Student: The target is thioredoxin, with this sequence: MKIEILGTGCSKCNKTKEIVEKAVKETGVDAEIIKVEDFDKILGYGVMVTPALVVDGDVKAAGKVPSVDEIKKWIKK

The starting minibinder is: SPYSKEELMKLSEDELVDVFKDMLMEHIPEDEADELGSDSAKMFQHVVDKGDKEMALKAIDMFKKEVEKLAN

In silico complex, binder last:
């Protein structure tokens, strides 16, 4: 499973990463967590607002810091 | 939003950037604009700098759809 966090490292992007790490730890899923800061890659997902969360190529959230419970729902599939 | 695709196509690159910044300020709370909107403004400028106005119009459309989701 690949989890991508889109954005250039603002405080909300860093918080999103922390919450993703917590959700992965709590669910025990085997996931690679990647920060994506390249604007061409972010735009390629069809995203114009950050932070954004992408799980296995699917954009799950953009423009907000998701809750741990929301992330758990998306990664347990 | 007040601009049609035809109206946006007639704008200069600088005018398009101003339109996008106005949309950003309209749809993102002022206290959040520095964090949520910072990448959006930079990404739009990046698209405009490539010189493809069709890509810039697509980016505006993408932004509108994303902010509608945030507004519920």
């Amino acid at each position: 499973m690949k989890i991508e966090i889109l954005g250039t490292g603002c405080s909300k992007c860093n918080k999103t990463k922390e919450i993703v790490e917590k959700a992965v730890k709590e669910t025990g899923v085997d996931a690679e967590i990647i920060k994506v800061e390249d604007f061409d890659k972010i735009l390629g997902y069809g995203v114009m607002v950050t932070p954004a969360l992408v799980v296995d190529g699917d954009v799950k959230a953009a423009g907000k810091v998701p809750s741990v419970d929301e992330i758990k729902k998306w990664i347990k599939k | 939003s007040p601009y049609s695709k035809e109206e946006l196509m007639k704008l200069s690159e600088d005018e398009l950037v101003d339109v996008f910044k106005d949309m950003l300020m309209e749809h993102i709370p002022e206290d959040e604009a520095d964090e949520l909107g910072s990448d959006s403004a930079k990404m739009f400028q990046h698209v405009v700098d490539k010189g493809d106005k069709e890509m810039a119009l697509k980016a505006i459309d993408m932004f509108k759809k994303e902010v509608e989701k945030l507004a519920n």

Tutor: All structures and binding outcomes here are computed predictions, with no experimental test behind them.

Student: What happens with Glu35Thr, Ser40Tyr and His46Ile in the binder?

Tutor: This design underperforms badly in silico, so the starting design remains the parent sequence. Originally, Glu35 hydrogen-bonds to target Ser11, Ser40 to the target's Met48 backbone, and His46 to target Asp40. The variant has no reliable bound arrangement, so no single substitution can be blamed.

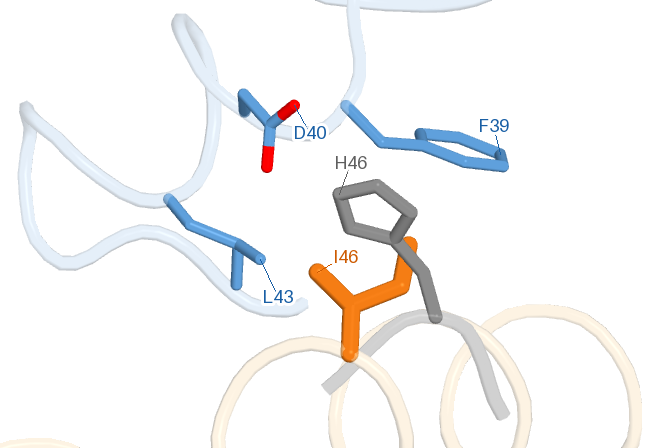
Binder His46Ile is shown near target Phe39, Asp40 and Leu43, with the old side chain gray, the new one orange and target residues blue. Here and below, any dashes link polar atoms that lie close in one sampled model; the discussion ignores those that don't recur across predictions.

Student: What about Phe20Tyr and Lys50Arg?

Tutor: The pair is predicted to bind far more weakly. In the parent sequence, Phe20 rests against target Met48 and Lys50 forms a salt bridge with target Asp40. Both substitutions look conservative, but the binder's placement becomes uncertain, leaving the cause unclear.

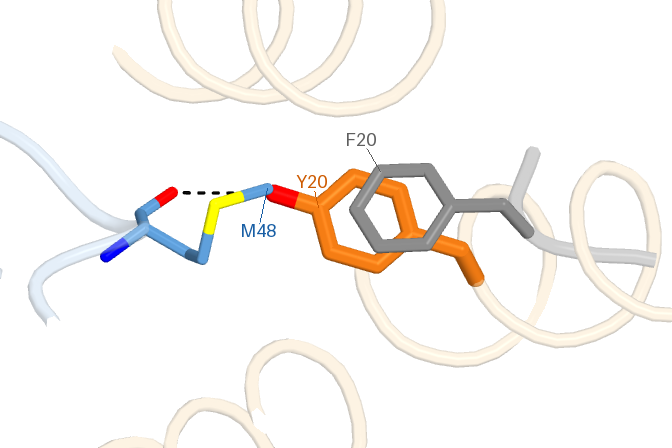
Binder Phe20Tyr is shown beside target Met48.

Student: And Phe20Met, Leu36Ile and Glu66Asn?

Tutor: This design outperforms in silico and becomes the parent sequence. On helix 4, Asn66 keeps hydrogen bonds to the target backbone at Met48 and Val49 and adds Gly46, plausibly because an amide can both donate and accept. On helix 3, residue 36 trades target Lys12 for Val49 and Gly63, while binder Met20 only grazes target Met48. Their contributions cannot be separated.

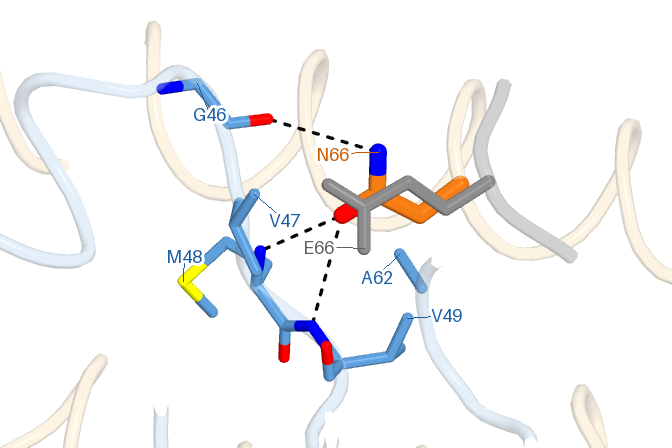
Binder Glu66Asn is shown with target Gly46, Val47, Met48 and Val49.

Student: How do Lys42Ser and Ala59Leu fare?

Tutor: Predicted binding is much weaker, with no dependable placement. Binder Ala59 sits against target Met48, where leucine may be too bulky. Binder Lys42 only brushes target Phe39, though its loss could also matter.

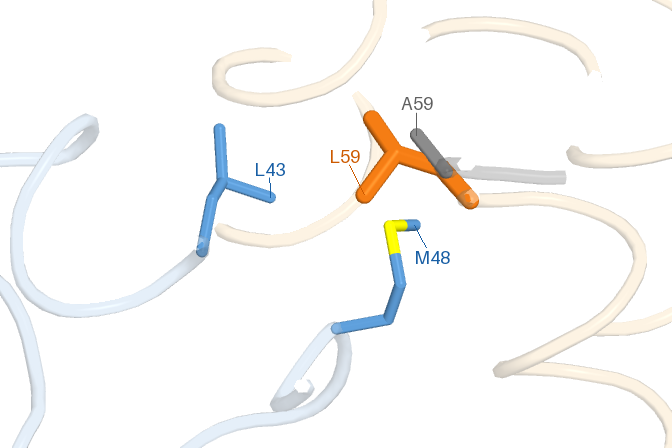
Binder Ala59Leu is shown near target Leu43 and Met48.

Student: What do Ser40Leu and Met43Val do?

Tutor: They underperform severely in silico, and no convincing complex emerges. Leucine lacks the hydroxyl that Ser40 offers the target's Met48 backbone. Valine may also be too short to replace Met43 against target Phe39, Ile42 and Met48.

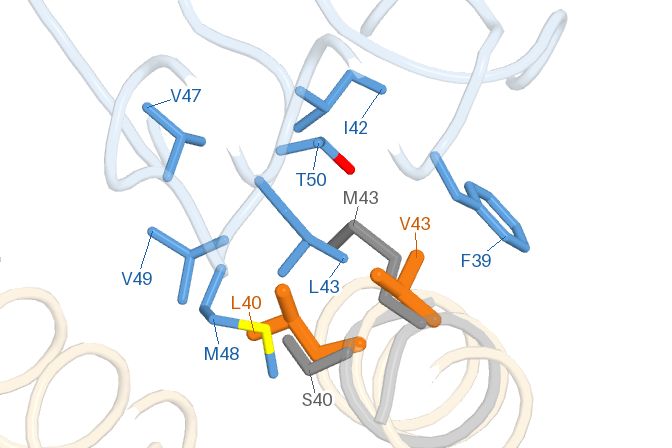
Binder Met43Val and Ser40Leu are overlaid on the parent sequence's pose, near target Phe39, Ile42 and Met48.

Student: What about Asp39Gly with Met43Ile?

Tutor: This design is predicted to bind more tightly, and both substitutions carry forward. Ile43 keeps target Phe39 and Met48 and exchanges Ile42 for Thr8 and Leu43. Gly39 gives up a hydrogen bond to target Thr50 and hardly reaches Thr8, while binder Glu35 gains contacts with target Cys10 and the Ser11 backbone. Perhaps stripping water from Asp39 costs more than its hydrogen bond repays.

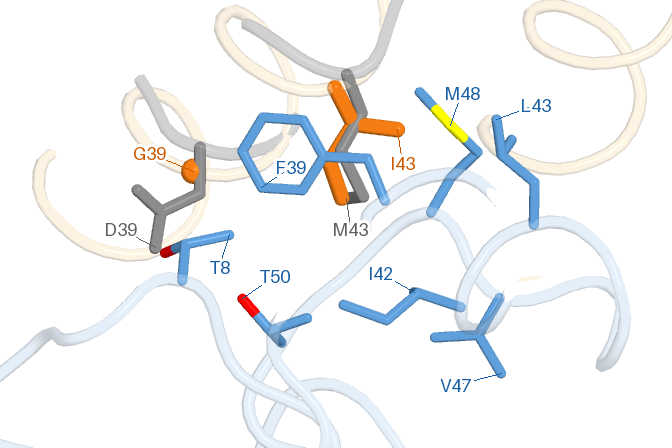
Binder Met43Ile and Asp39Gly are shown with target Thr8, Phe39, Leu43, Met48 and Thr50.

Student: And Lys21Asn with Glu35Asp?

Tutor: That design underperforms in silico. Binder residue 21 has no lasting target contact in either form. Asp35 keeps the salt bridge to target Lys12 but loses the hydrogen bond to the Ser11 backbone, suggesting that glutamate's extra reach matters.

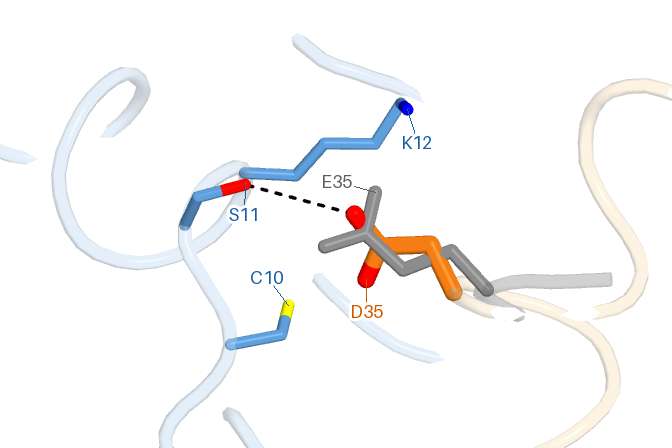
Binder Glu35Asp is shown beside target Cys10, Ser11 and Lys12.

Student: What comes of Met20Leu and Lys64Arg?

Tutor: Predicted binding is essentially unchanged, so the parent sequence stays. Leu20 loses a marginal contact with target Met48, and neither lysine nor arginine at binder position 64 steadily engages the target.

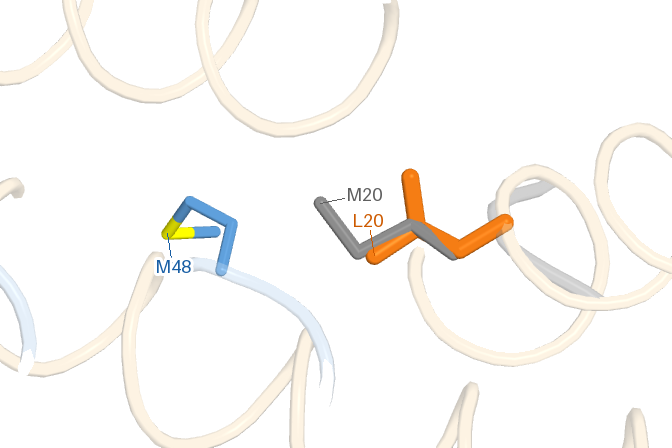
Binder Met20Leu is shown near target Met48.

Student: How about Lys42Tyr and Phe44Pro?

Tutor: They are predicted to bind far more weakly, without a trustworthy bound structure. In the parent sequence, Lys42 lies against target Phe39 and Phe44 skims target Met48. Proline probably disrupts helix 3, which carries much of the interface, although tyrosine may contribute.

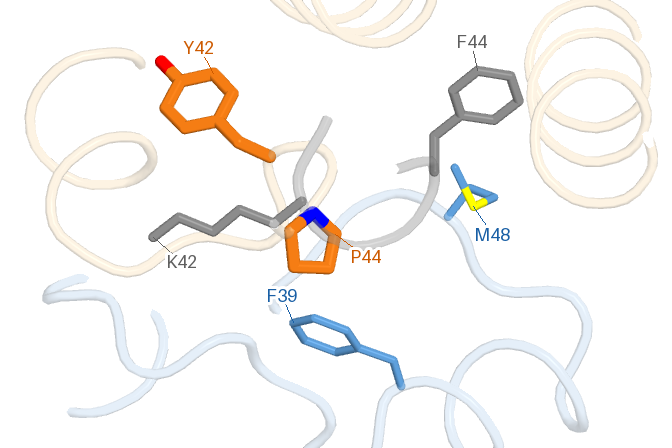
Binder Phe44Pro and Lys42Tyr are overlaid on the parent sequence's pose, near target Phe39 and Met48.

Student: What happens with Glu35Asp, Gly39Asp and Asn66Gln?

Tutor: In silico, the combination underperforms. Asp39 hydrogen-bonds to target Thr8 and Thr50, and Gln66 retains asparagine's backbone partners, but Asp35 loses target Cys10, Lys12 and the Ser11 backbone. New hydrogen bonds at one position evidently do not guarantee a better prediction.

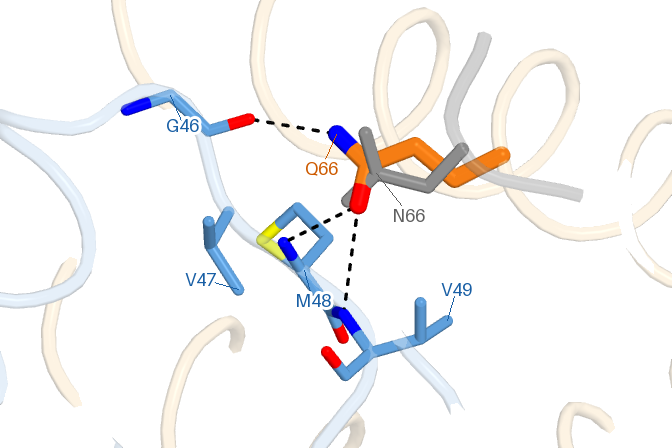
Binder Asn66Gln is shown with target Gly46, Val47, Met48 and Val49.

Student: And Leu8Met with Met25Pro?

Tutor: Tighter binding is predicted, making this the new parent sequence. Neither position steadily touches the target, before or after. Elsewhere, binder Asp31 takes over the salt bridge to target Lys12 from binder Glu35, whose backbone partner shifts from target Ser11 to Lys12. Proline might stiffen the binder loop it occupies, but the contacts do not clearly explain the gain.

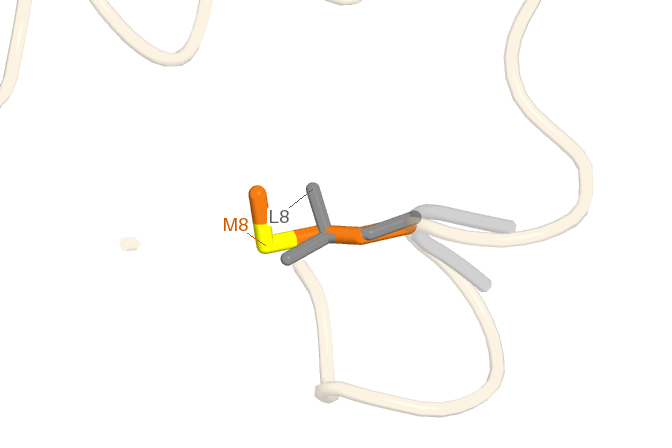
Binder Leu8Met is shown with no target residue close enough to draw.

Student: What do Gly39Glu and Ile43Met do?

Tutor: This design is predicted to bind more weakly. Glu39 hydrogen-bonds to target Thr8, Met43 swaps target Thr8 and Leu43 for Ile42, and binder Glu35 loses its bond to the target's Lys12 backbone. An acidic side chain at binder position 39 may again be costly.

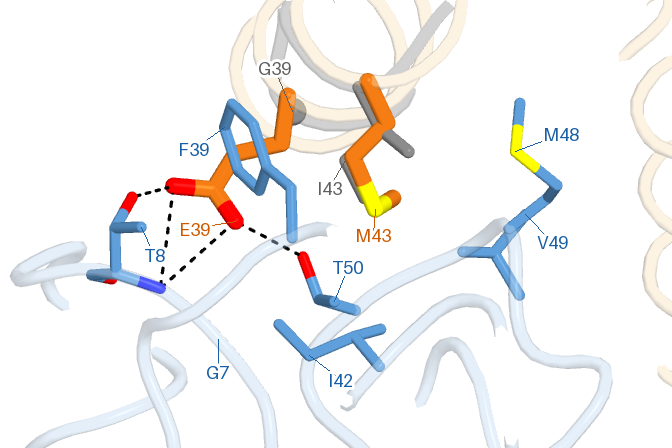
Binder Ile43Met and Gly39Glu are shown with target Thr8, Phe39, Ile42 and Met48.

Student: What about Ser40Trp, Ala59Phe and Leu70Asn?

Tutor: They underperform by a wide margin in silico, and the binder cannot be placed with confidence. Ser40 and Ala59 both meet target Met48, where large rings probably lack room. Asparagine also replaces the leucine that covers target Gly63.

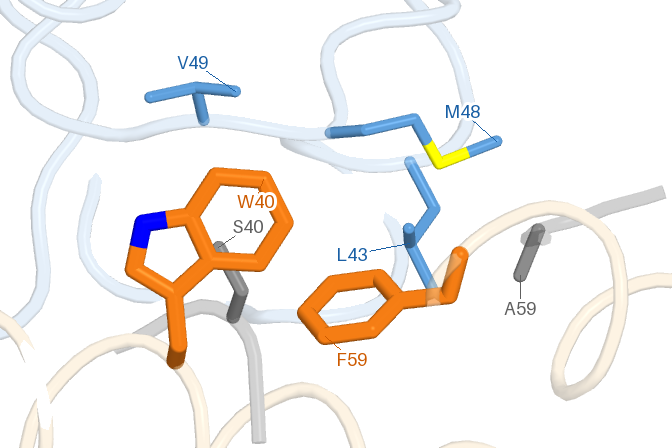
Binder Ser40Trp and Ala59Phe are shown near target Leu43, Met48 and Val49.

Student: How do Phe63Met and Asn66Gly fare?

Tutor: Weaker binding is predicted. Met63 still contacts target Met48 and Val49, but Gly66 loses the hydrogen bonds to the target backbone, a likely cause. Glycine may also loosen helix 4.

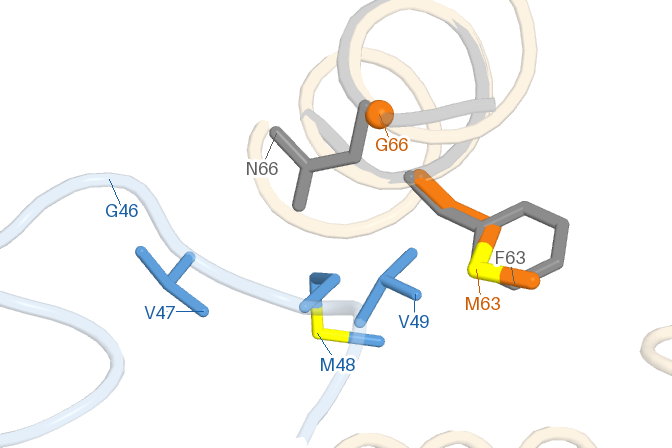
Binder Asn66Gly and Phe63Met are shown with target Gly46, Met48 and Val49.

Student: And Glu13Leu with Ile43Met?

Tutor: This design performs about equally in silico and is not carried forward. Binder residue 13 stays out of the interface. Met43 again swaps target Thr8 and Leu43 for Ile42, while binder Met62 picks up target Leu43 and Val47. Since methionine seems tolerated, position 39 probably explains more of the earlier paired results.

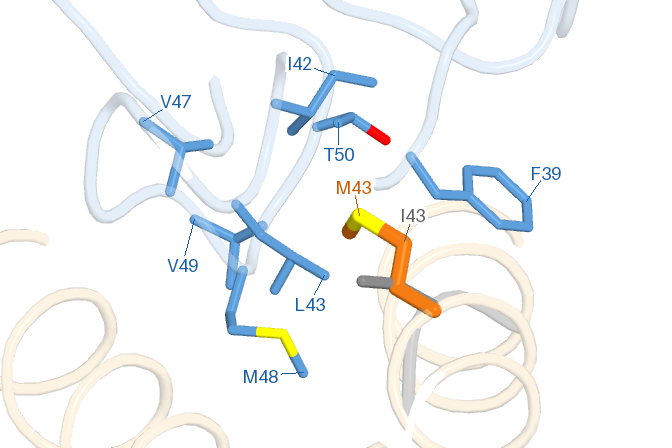
Binder Ile43Met is shown among target Phe39, Ile42, Leu43 and Met48.

Student: What happens with Leu24Ile and Glu35Asp?

Tutor: The design underperforms in silico. Binder loop residue 24 makes no stable target contact either way. Asp35 gains a salt bridge to target Lys12 but loses Cys10 and the hydrogen bonds to Ser11 and the Lys12 backbone. Shorter reach is again the suspect, though Glu35Asp never appears alone.

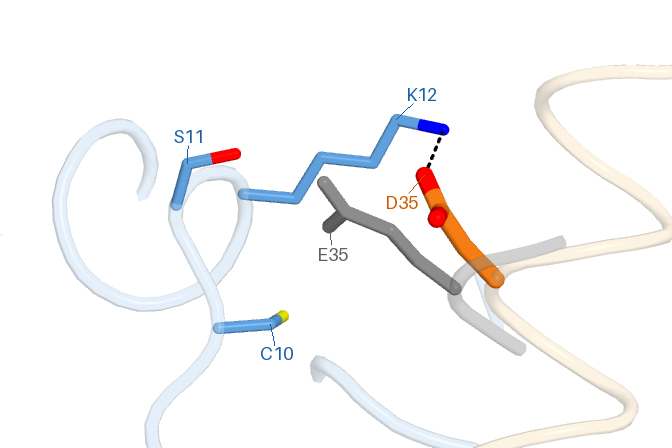
Binder Glu35Asp is shown with target Cys10, Ser11 and Lys12.

Student: Which design is best overall?

Tutor: The one carrying Leu8Met, Phe20Met, Met25Pro, Leu36Ile, Asp39Gly, Met43Ile and Glu66Asn, which is predicted to bind far more tightly than the start: SPYSKEEMMKLSEDELVDVMKDMLPEHIPEDEADEIGSGSAKIFQHVVDKGDKEMALKAIDMFKKNVEKLAN

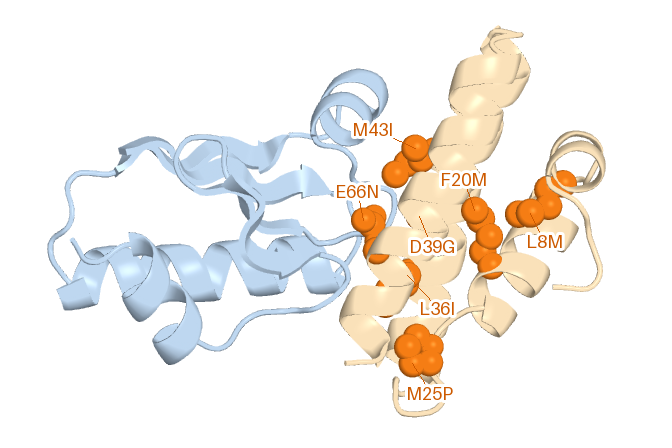
The final complex is shown with the target pale blue, the binder pale orange and side chains that differ from the start as orange spheres.

Student: So what does this target want from a binder?

Tutor: The predictions favor a hydrophobic surface around target Met48 and Val49, built from binder Ile36, Ala59, Met62, Phe63 and isoleucine or methionine at 43. Binder Ser40 and the amide of Asn66 supply hydrogen bonds to the target backbone there. At the edges, the favored designs use Glu35 to reach target Cys10 through Lys12, and His46 and Lys50 to meet target Asp40.

The predictions also favor glycine over acidic residues at binder position 39. They argue against bulk at 40 and 59, aspartate at 35, glycine at 66 and proline within helix 3, though each lesson is inferred from substitutions made in combination.